# Mutating a minibinder against HypA

The target is hydrogenase maturation factor HypA from Eubacteriales.

Target sequence: MHELSIVYELYRTVTQLAAEAGLHRVEAVRLQVGELSGVEGPYLRECWNAVVRDTPLRSTRLELEHLPAIAMCAHCAHLYAHLACARTCPRCGSHDHLILSGRQFLIDRIEGY

Starting binder: QRRRRLNFLAFFDIDEDGNLIPYGALELDDDDSPEERREKIREFLRRFGIDDEDEAIEEYREVRRETGGQLPDSDSGFIQFALERALELRRRQ

This is the structural model for those sequences.
Amino acid sequence: MHELSIVYELYRTVTQLAAEAGLHRVEAVRLQVGELSGVEGPYLRECWNAVVRDTPLRSTRLELEHLPAIAMCAHCAHLYAHLACARTCPRCGSHDHLILSGRQFLIDRIEGY
Amino acid sequence: QRRRRLNFLAFFDIDEDGNLIPYGALELDDDDSPEERREKIREFLRRFGIDDEDEAIEEYREVRRETGGQLPDSDSGFIQFALERALELRRRQ
């Protein structure tokens, strides 16, 4: 369900950005998918294929890249892989943290002509 | 027709219901000069209260060093890091 509504917004955004840039055809779109975003890449791709089938983007390649979750300990400033360390600072054991990367979802490339 | 590549086009948060919430867009073109690219990034970051690009880039580099390069080594990697950090600090007060 979430991936389907995400795809509808992606379709709208890609179409708008391509039009503003004067692209006649969109050949590829690359996404960065945050590890903490809750988005499952394989399901997102299935939803994309279904939504764009009868649209001008039907042949557009969707490229998905992983964006890791990185935390900084709020107690000792140690940097660590948030999920790999079970959301816990491996240096001091604190659960208090800042997320520095991995919540977001972004379109970071559109290719076309 | 010449193929074009547009970079760093749209940034989204995801709310608790799984909906995309757009909060920024930046277009970087392969035809941009290095100076044009830097100015676009600087101006974009300023819209989010990030006025000291040198501080942001130093933090990004430190995170990459300390995590063995887990963050992408690219303009998009830097920009998303800078924005996520700024949003996270605002979230925590």
């Amino acid at each position: 369900m979430h991936e389907l509504s995400i795809v509808y917004e992606l379709y709208r955004t890609v179409t708008q950005l391509a039009a503003e840039a004067g692209l006649h055809r969109v050949e590829a779109v690359r996404l960065q998918v945050g590890e903490l975003s809750g988005v499952e890449g394989p399901y997102l791709r299935e939803c994309w294929n279904a939504v764009v089938r009868d649209t001008p983007l039907r042949s557009t390649r969707l490229e998905l890249e992983h964006l890791p979750a990185i935390a900084m300990c709020a107690h000792c400033a140690h940097l660590y892989a948030h999920l790999a360390c079970a959301r816990t600072c491996p240096r001091c054991g604190s659960h208090d943290h800042l997320i520095l990367s991995g919540r977001q979802f972004l379109i970071d490339r559109i290719e076309g002509y | 027709q010449r193929r074009r590549r547009l970079n760093f086009l749209a940034f989204f948060d995801i709310d608790e219901d799984g909906n995309l919430i757009p909060y920024g867009a930046l277009e970087l073109d392969d035809d941009d000069s290095p100076e044009e690219r830097r100015e676009k990034i600087r101006e974009f970051l300023r819209r989010f209260g990030i006025d000291d690009e040198d501080e942001a880039i130093e933090e990004y580099r430190e995170v990459r060093r300390e995590t063995g390069g887990q963050l992408p080594d690219s303009d998009s990697g830097f920009i998303q890091f800078a924005l996520e950090r700024a949003l996270e600090l605002r979230r925590r007060q």

Every structure and binding outcome here is a computed prediction, and nothing has been measured.

1. If the binder takes on Q1N and Y23S, its engagement with the target will likely be impaired. Q1, at the binder's tip, rests against target Y113, while Y23, in its third strand, touches and hydrogen-bonds to target Q104. Neither shorter replacement keeps a lasting contact. Lost reach is a plausible cause, though the two effects cannot be separated. The starting binder remains the best design so far.

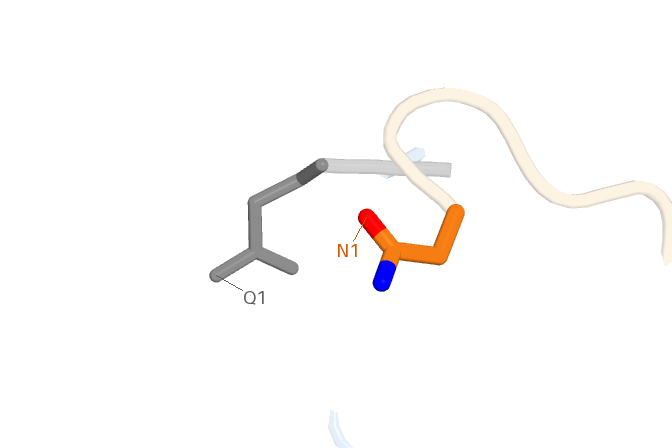
The Q1N site, with the old binder laid onto the new pose and no target residue near enough to draw; close-ups show old side chains in gray, new ones in orange and target residues in blue. Throughout, dashed lines are the polar contacts of just the one model drawn; the text counts only contacts that most of the models share.

2. Should the binder carry L71F, its predicted affinity holds about steady. This loop leucine touches target I70, and the larger phenylalanine also reaches L67 and P68. Meanwhile, binder T67 loses its own contact with I70, so the ring may be redistributing contact more than adding it. The leucine stays.

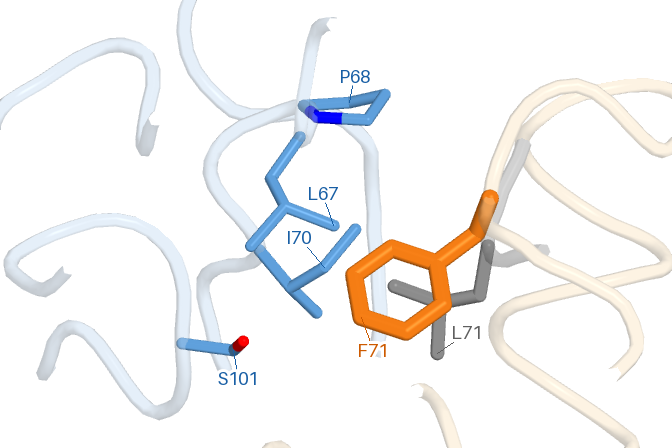
L71F with target L67, P68, I70 and S101.

3. Of the best design so far and the F8P, A10V mutant, the better predicted binder is the mutant. Both positions lie in the binder's second strand, which pairs with a target strand. Proline, which has no backbone NH, gives up F8's backbone hydrogen bond with target D108 but nestles against L17, R109 and I110. Valine keeps alanine's backbone bond and contact with target I107, and its branched side chain generally suits strands. This comparison cannot divide the credit, and both mutations are carried forward.

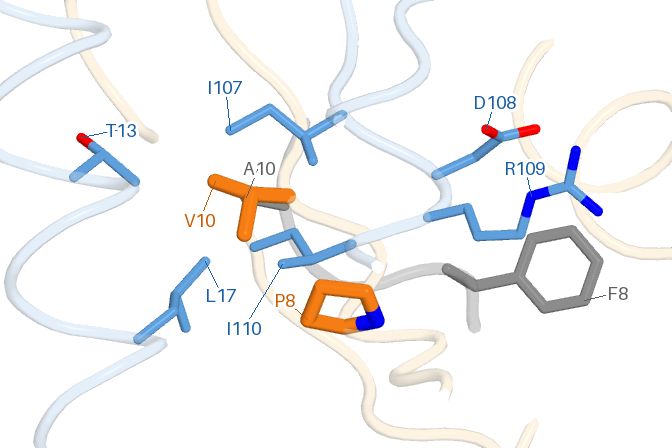
F8P and A10V, with the old binder laid onto the new pose, beside target T13, L17, I107, D108, R109 and I110.

4. Set against the best design so far, the S76Q, R92Y mutant is predicted to bind less well. Both sites are in the binder's third helix. S76 hydrogen-bonds to target Q32 and D108, which glutamine only grazes. Tyrosine keeps R92's contact with target L98 but loses the salt bridge to D96 and the hydrogen bond to the H97 backbone. Either set of polar losses could be responsible, and the pair is dropped.

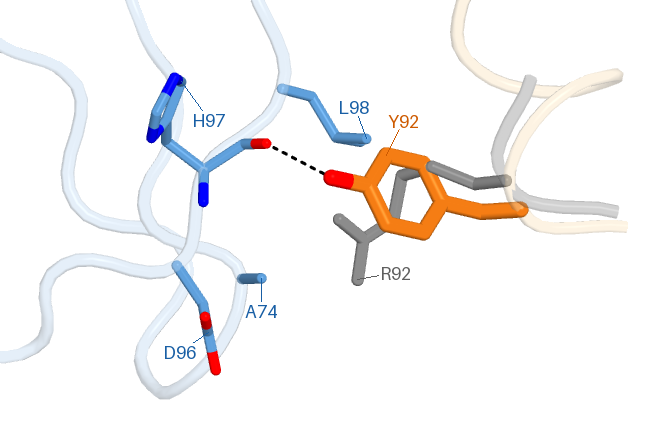
R92Y with target A74, D96, H97 and L98.

5. For the S76T mutant, predicted affinity stays roughly level. Threonine retains a hydroxyl, yet it loses serine's hydrogen bonds to target Q32 and D108 and only brushes L106 and D108. Those bonds therefore seem dispensable, at least when the replacement is small. Serine is retained.

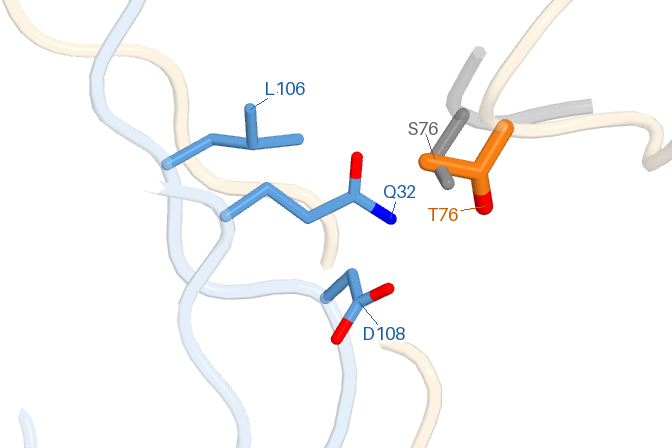
S76T with target Q32, L106 and D108.

6. I read R5Q with E84Y as a predicted loss for binding. In the binder's first strand, glutamine keeps R5's contacts with target R109 and E111 while removing a positive charge close to R109. In the third helix, E84 lies along target L100 to R103, bonding to the backbone and forming a salt bridge with R103. Tyrosine still finds backbone partners at R103 and Q104, but loses the bridge and the L100 and S101 contacts. That looks like the costlier change, though it is not isolated. Neither is kept.

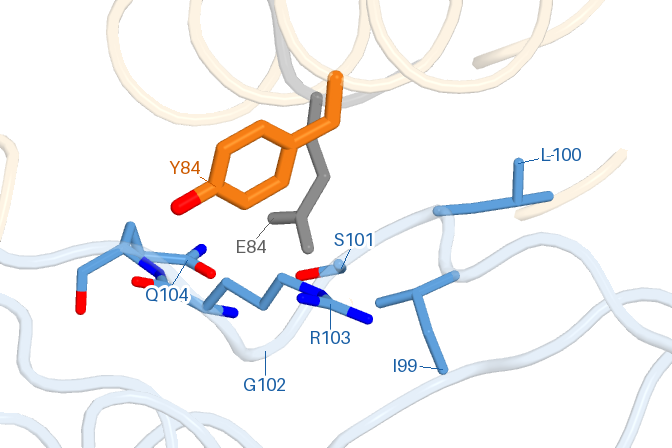
E84Y with target I99, L100, S101, G102, R103 and Q104.

7. If the binder takes on R3K and L20I, its engagement will likely be severely impaired. At loop position 3, lysine preserves arginine's salt bridges with target E27 and E111 and adds contact with Y113. In the third strand, L20 sits against I6, E9 and L10 of a target helix and F105 of a target strand, and isoleucine loses L10. The contacts cast more suspicion on position 20, without settling the matter. Both mutations are discarded.

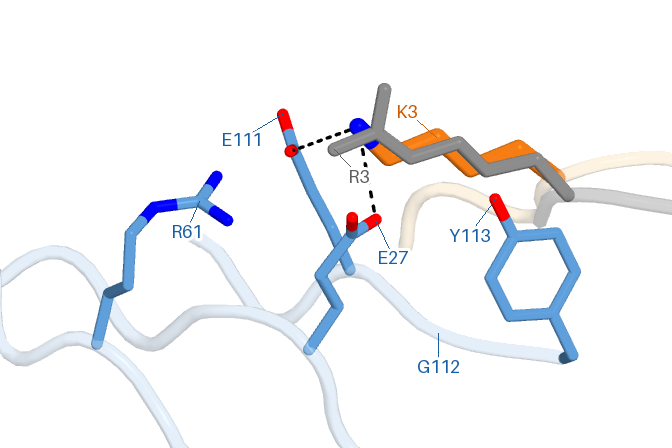
R3K with target E27, R61, E111, G112 and Y113.

8. Should the binder carry V10A, its predicted affinity falls sharply. This restores the original alanine while leaving P8 in place, so it shows that the valine matters in this background. Both residues touch target I107 and share a backbone hydrogen bond with it, so the local contacts do not explain the drop. Valine may fill the space better or steady the strand, and it stays.

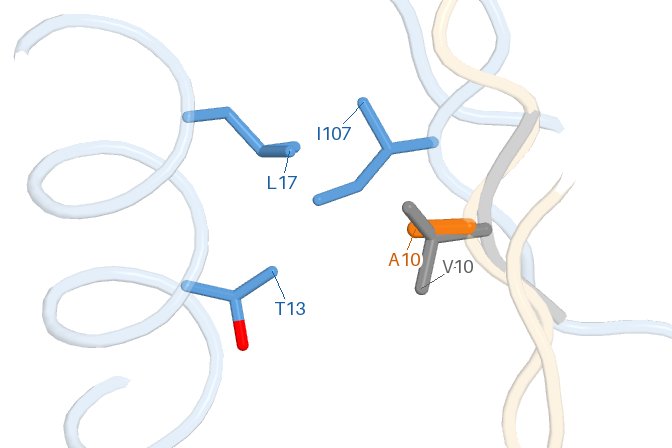
V10A with target T13, L17 and I107.

9. Between the best design so far and the V63W, E84R mutant, the prediction strongly favors the former. In the binder's second helix, tryptophan extends V63's contact with target L79 to M72 and L100. Arginine at 84, however, loses glutamate's backbone hydrogen bonds and salt bridge, and only skims target I99, L100 and R103. A positive side chain is probably a poor fit beside R103, although the tryptophan's bulk may also contribute. Neither goes forward.

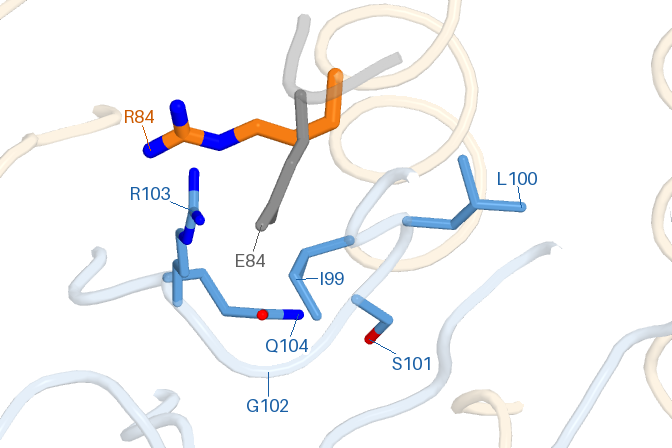
E84R with target I99, L100, S101, G102, R103 and Q104.

10. Compared with the best design so far, the R5I, R92E mutant is predicted to be about equivalent. Isoleucine touches target R109 without the like-charge repulsion, but loses E111. Glutamate at 92 gives up arginine's hold on target D96, H97 and L98, as might be expected of an acid near D96. Either both sites are tolerant, or a gain at one offsets a loss at the other. Both arginines remain.

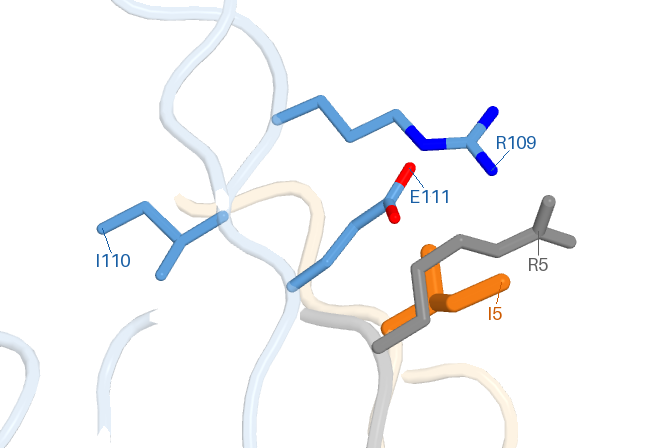
R5I with target R109, I110 and E111.

11. For the L20Y mutant, predicted affinity falls steeply. Tyrosine keeps target I6 and F105, but trades E9 and L10 for H2, V39 and a hydrogen bond to the S37 backbone. Farther away, binder E88 loses its bonds to target I99 and R103. The ring apparently cannot sit where leucine does, and its new partners do not compensate. Leucine is kept.

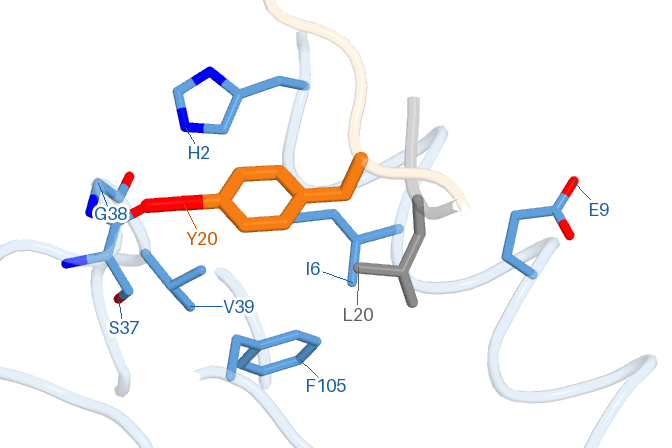
L20Y with target H2, I6, E9, S37, G38, V39 and F105.

12. I read N19H as making little predicted difference to binding. N19, in the binder's third strand, only grazes target S5, and histidine makes no lasting contact. Although it neighbors the sensitive L20, this position seems to contribute little. The mutation is not adopted.

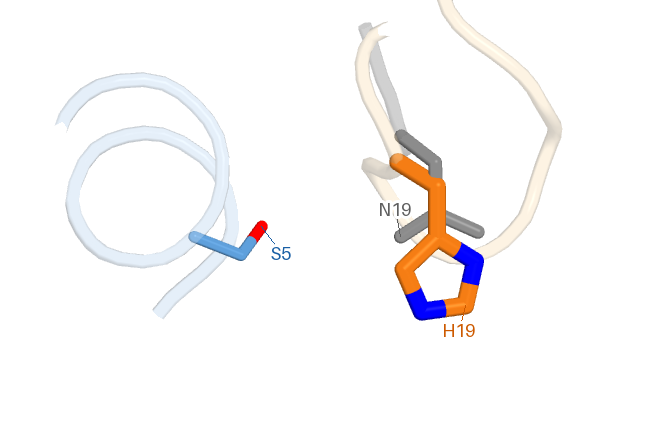
N19H with target S5.

13. If the binder takes on L71M, its engagement will likely be preserved. Flexible methionine keeps leucine's contact with target I70 and adds P68, while binder Q70 loses its contact with I70. As with phenylalanine, a different hydrophobic side chain seems to fit this loop without improving it. L71 stays.

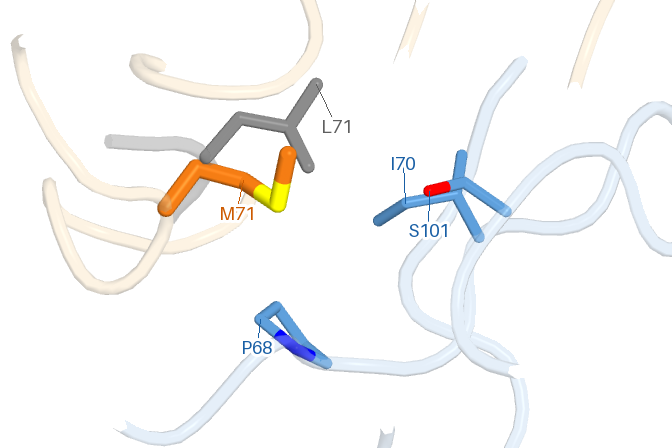
L71M with target P68, I70 and S101.

14. Should the binder carry V10M, its predicted affinity is about unchanged. Methionine keeps the backbone bond and contact with target I107 and reaches T13, which binder F12 stops touching. Methionine is unbranched, so valine's branching is evidently not essential. Taken with the alanine result, this suggests a need for more hydrophobic bulk than a methyl group. Valine is retained.

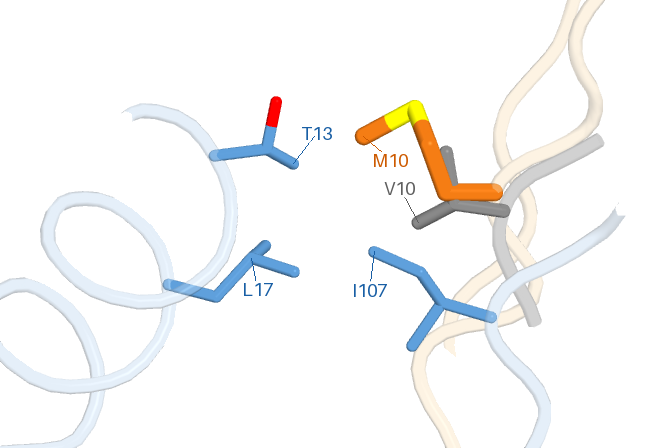
V10M with target T13, L17 and I107.

15. Of the best design so far and the L20I single mutant, the better predicted binder by a wide margin is the former. Isoleucine still touches target I6 and E9 but loses L10 and F105. It has leucine's size and branches closer to the backbone, so shape is the likely problem. This mutation alone could account for the drop in mutant 7, with no need to blame R3K. L20 stays.

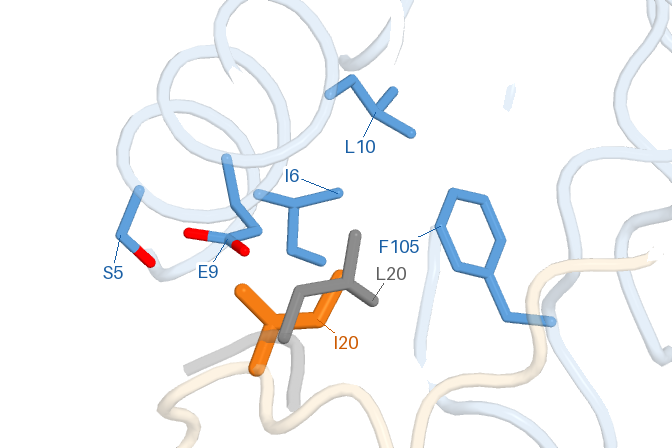
L20I with target S5, I6, E9, L10 and F105.

16. Set against the best design so far, the R2K, L9A mutant is predicted to be much worse. At loop position 2, arginine and lysine alike only brush target G112 and Y113. L9, in the second strand, lies against target D108, whereas alanine loses that contact and merely grazes I107. Trimming the leucine is the likelier cause, though this pair cannot prove it. Both are dropped.

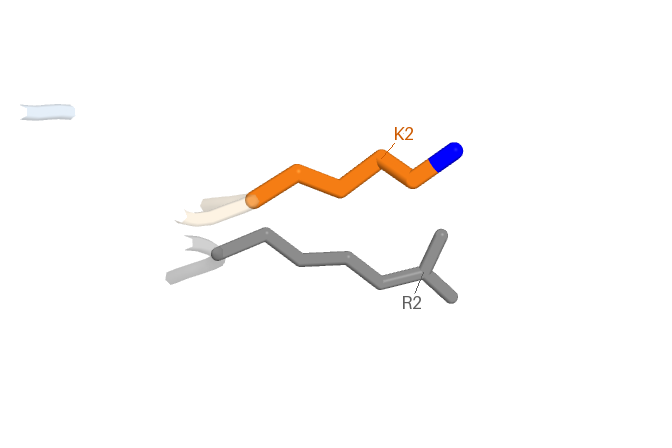
The R2K site, with no target residue near enough to draw.

17. For the A25R mutant, predicted affinity rises. A25, in the binder's third strand, has no lasting contact with the target. Arginine is long enough to reach E20 on the target's helix and forms a salt bridge with it. That added charge pair probably explains the gain, since it costs no existing contact. This mutant becomes the best design so far.

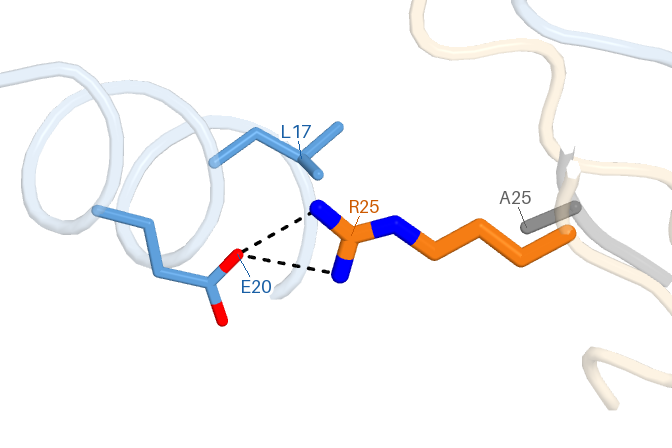
A25R with target L17 and E20.

18. I read L9S as a predicted loss for binding. Serine loses leucine's contact with target D108, and binder N7 loses its hydrogen bond to the D108 backbone. A new backbone bond between position 9 and target I107 is not enough to compensate. Together with mutant 16, this suggests that small side chains serve this strand position poorly. Leucine is kept.

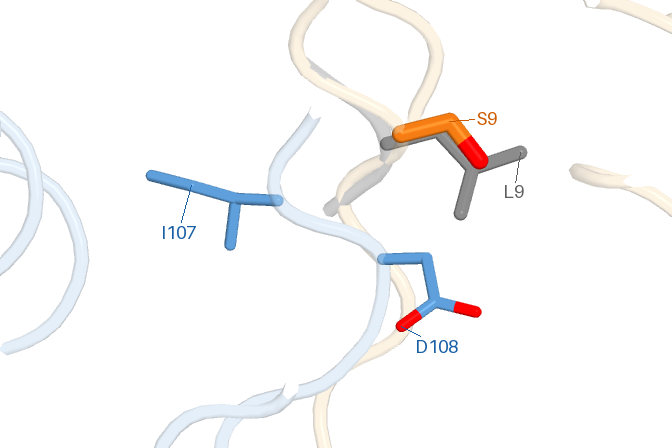
L9S with target I107 and D108.

The best design overall carries F8P, A10V and A25R. It is predicted to bind far better than the starting binder, and its interface is modelled with confidence.

Final binder: QRRRRLNPLVFFDIDEDGNLIPYGRLELDDDDSPEERREKIREFLRRFGIDDEDEAIEEYREVRRETGGQLPDSDSGFIQFALERALELRRRQ

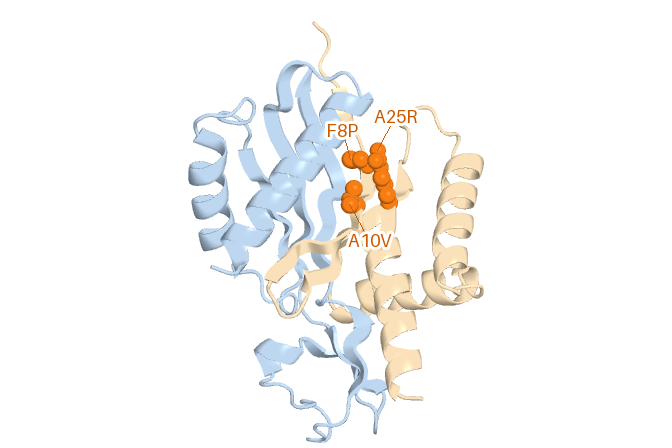
The final complex, with the target in pale blue, the binder in pale orange and the side chains that differ from the start as orange spheres.

The predictions favor a binder that pairs its backbone with the target strand from F105 to G112 and covers the neighboring helix with well-fitted hydrophobic side chains. Binder position 10 does best with valine or methionine against target I107, and position 9 with leucine against D108. Proline at 8 fits beside target L17 and I110, though it has no demonstrated benefit of its own. Position 20 favors leucine, between target I6, E9 and F105. Around this core, arginine at 25 is favored for pairing with target E20. Glutamate at 84 appears to suit the target backbone around R103, although it is only ever changed alongside another position.

The changes to avoid are alanine at binder position 10, small residues at 9, and isoleucine or tyrosine at 20. Replacing E84, or shortening Q1 and Y23 together, also calls for caution. Positions 19 and 71 tolerate the substitutions tried, as does 76 with threonine, but none of these brings a predicted gain.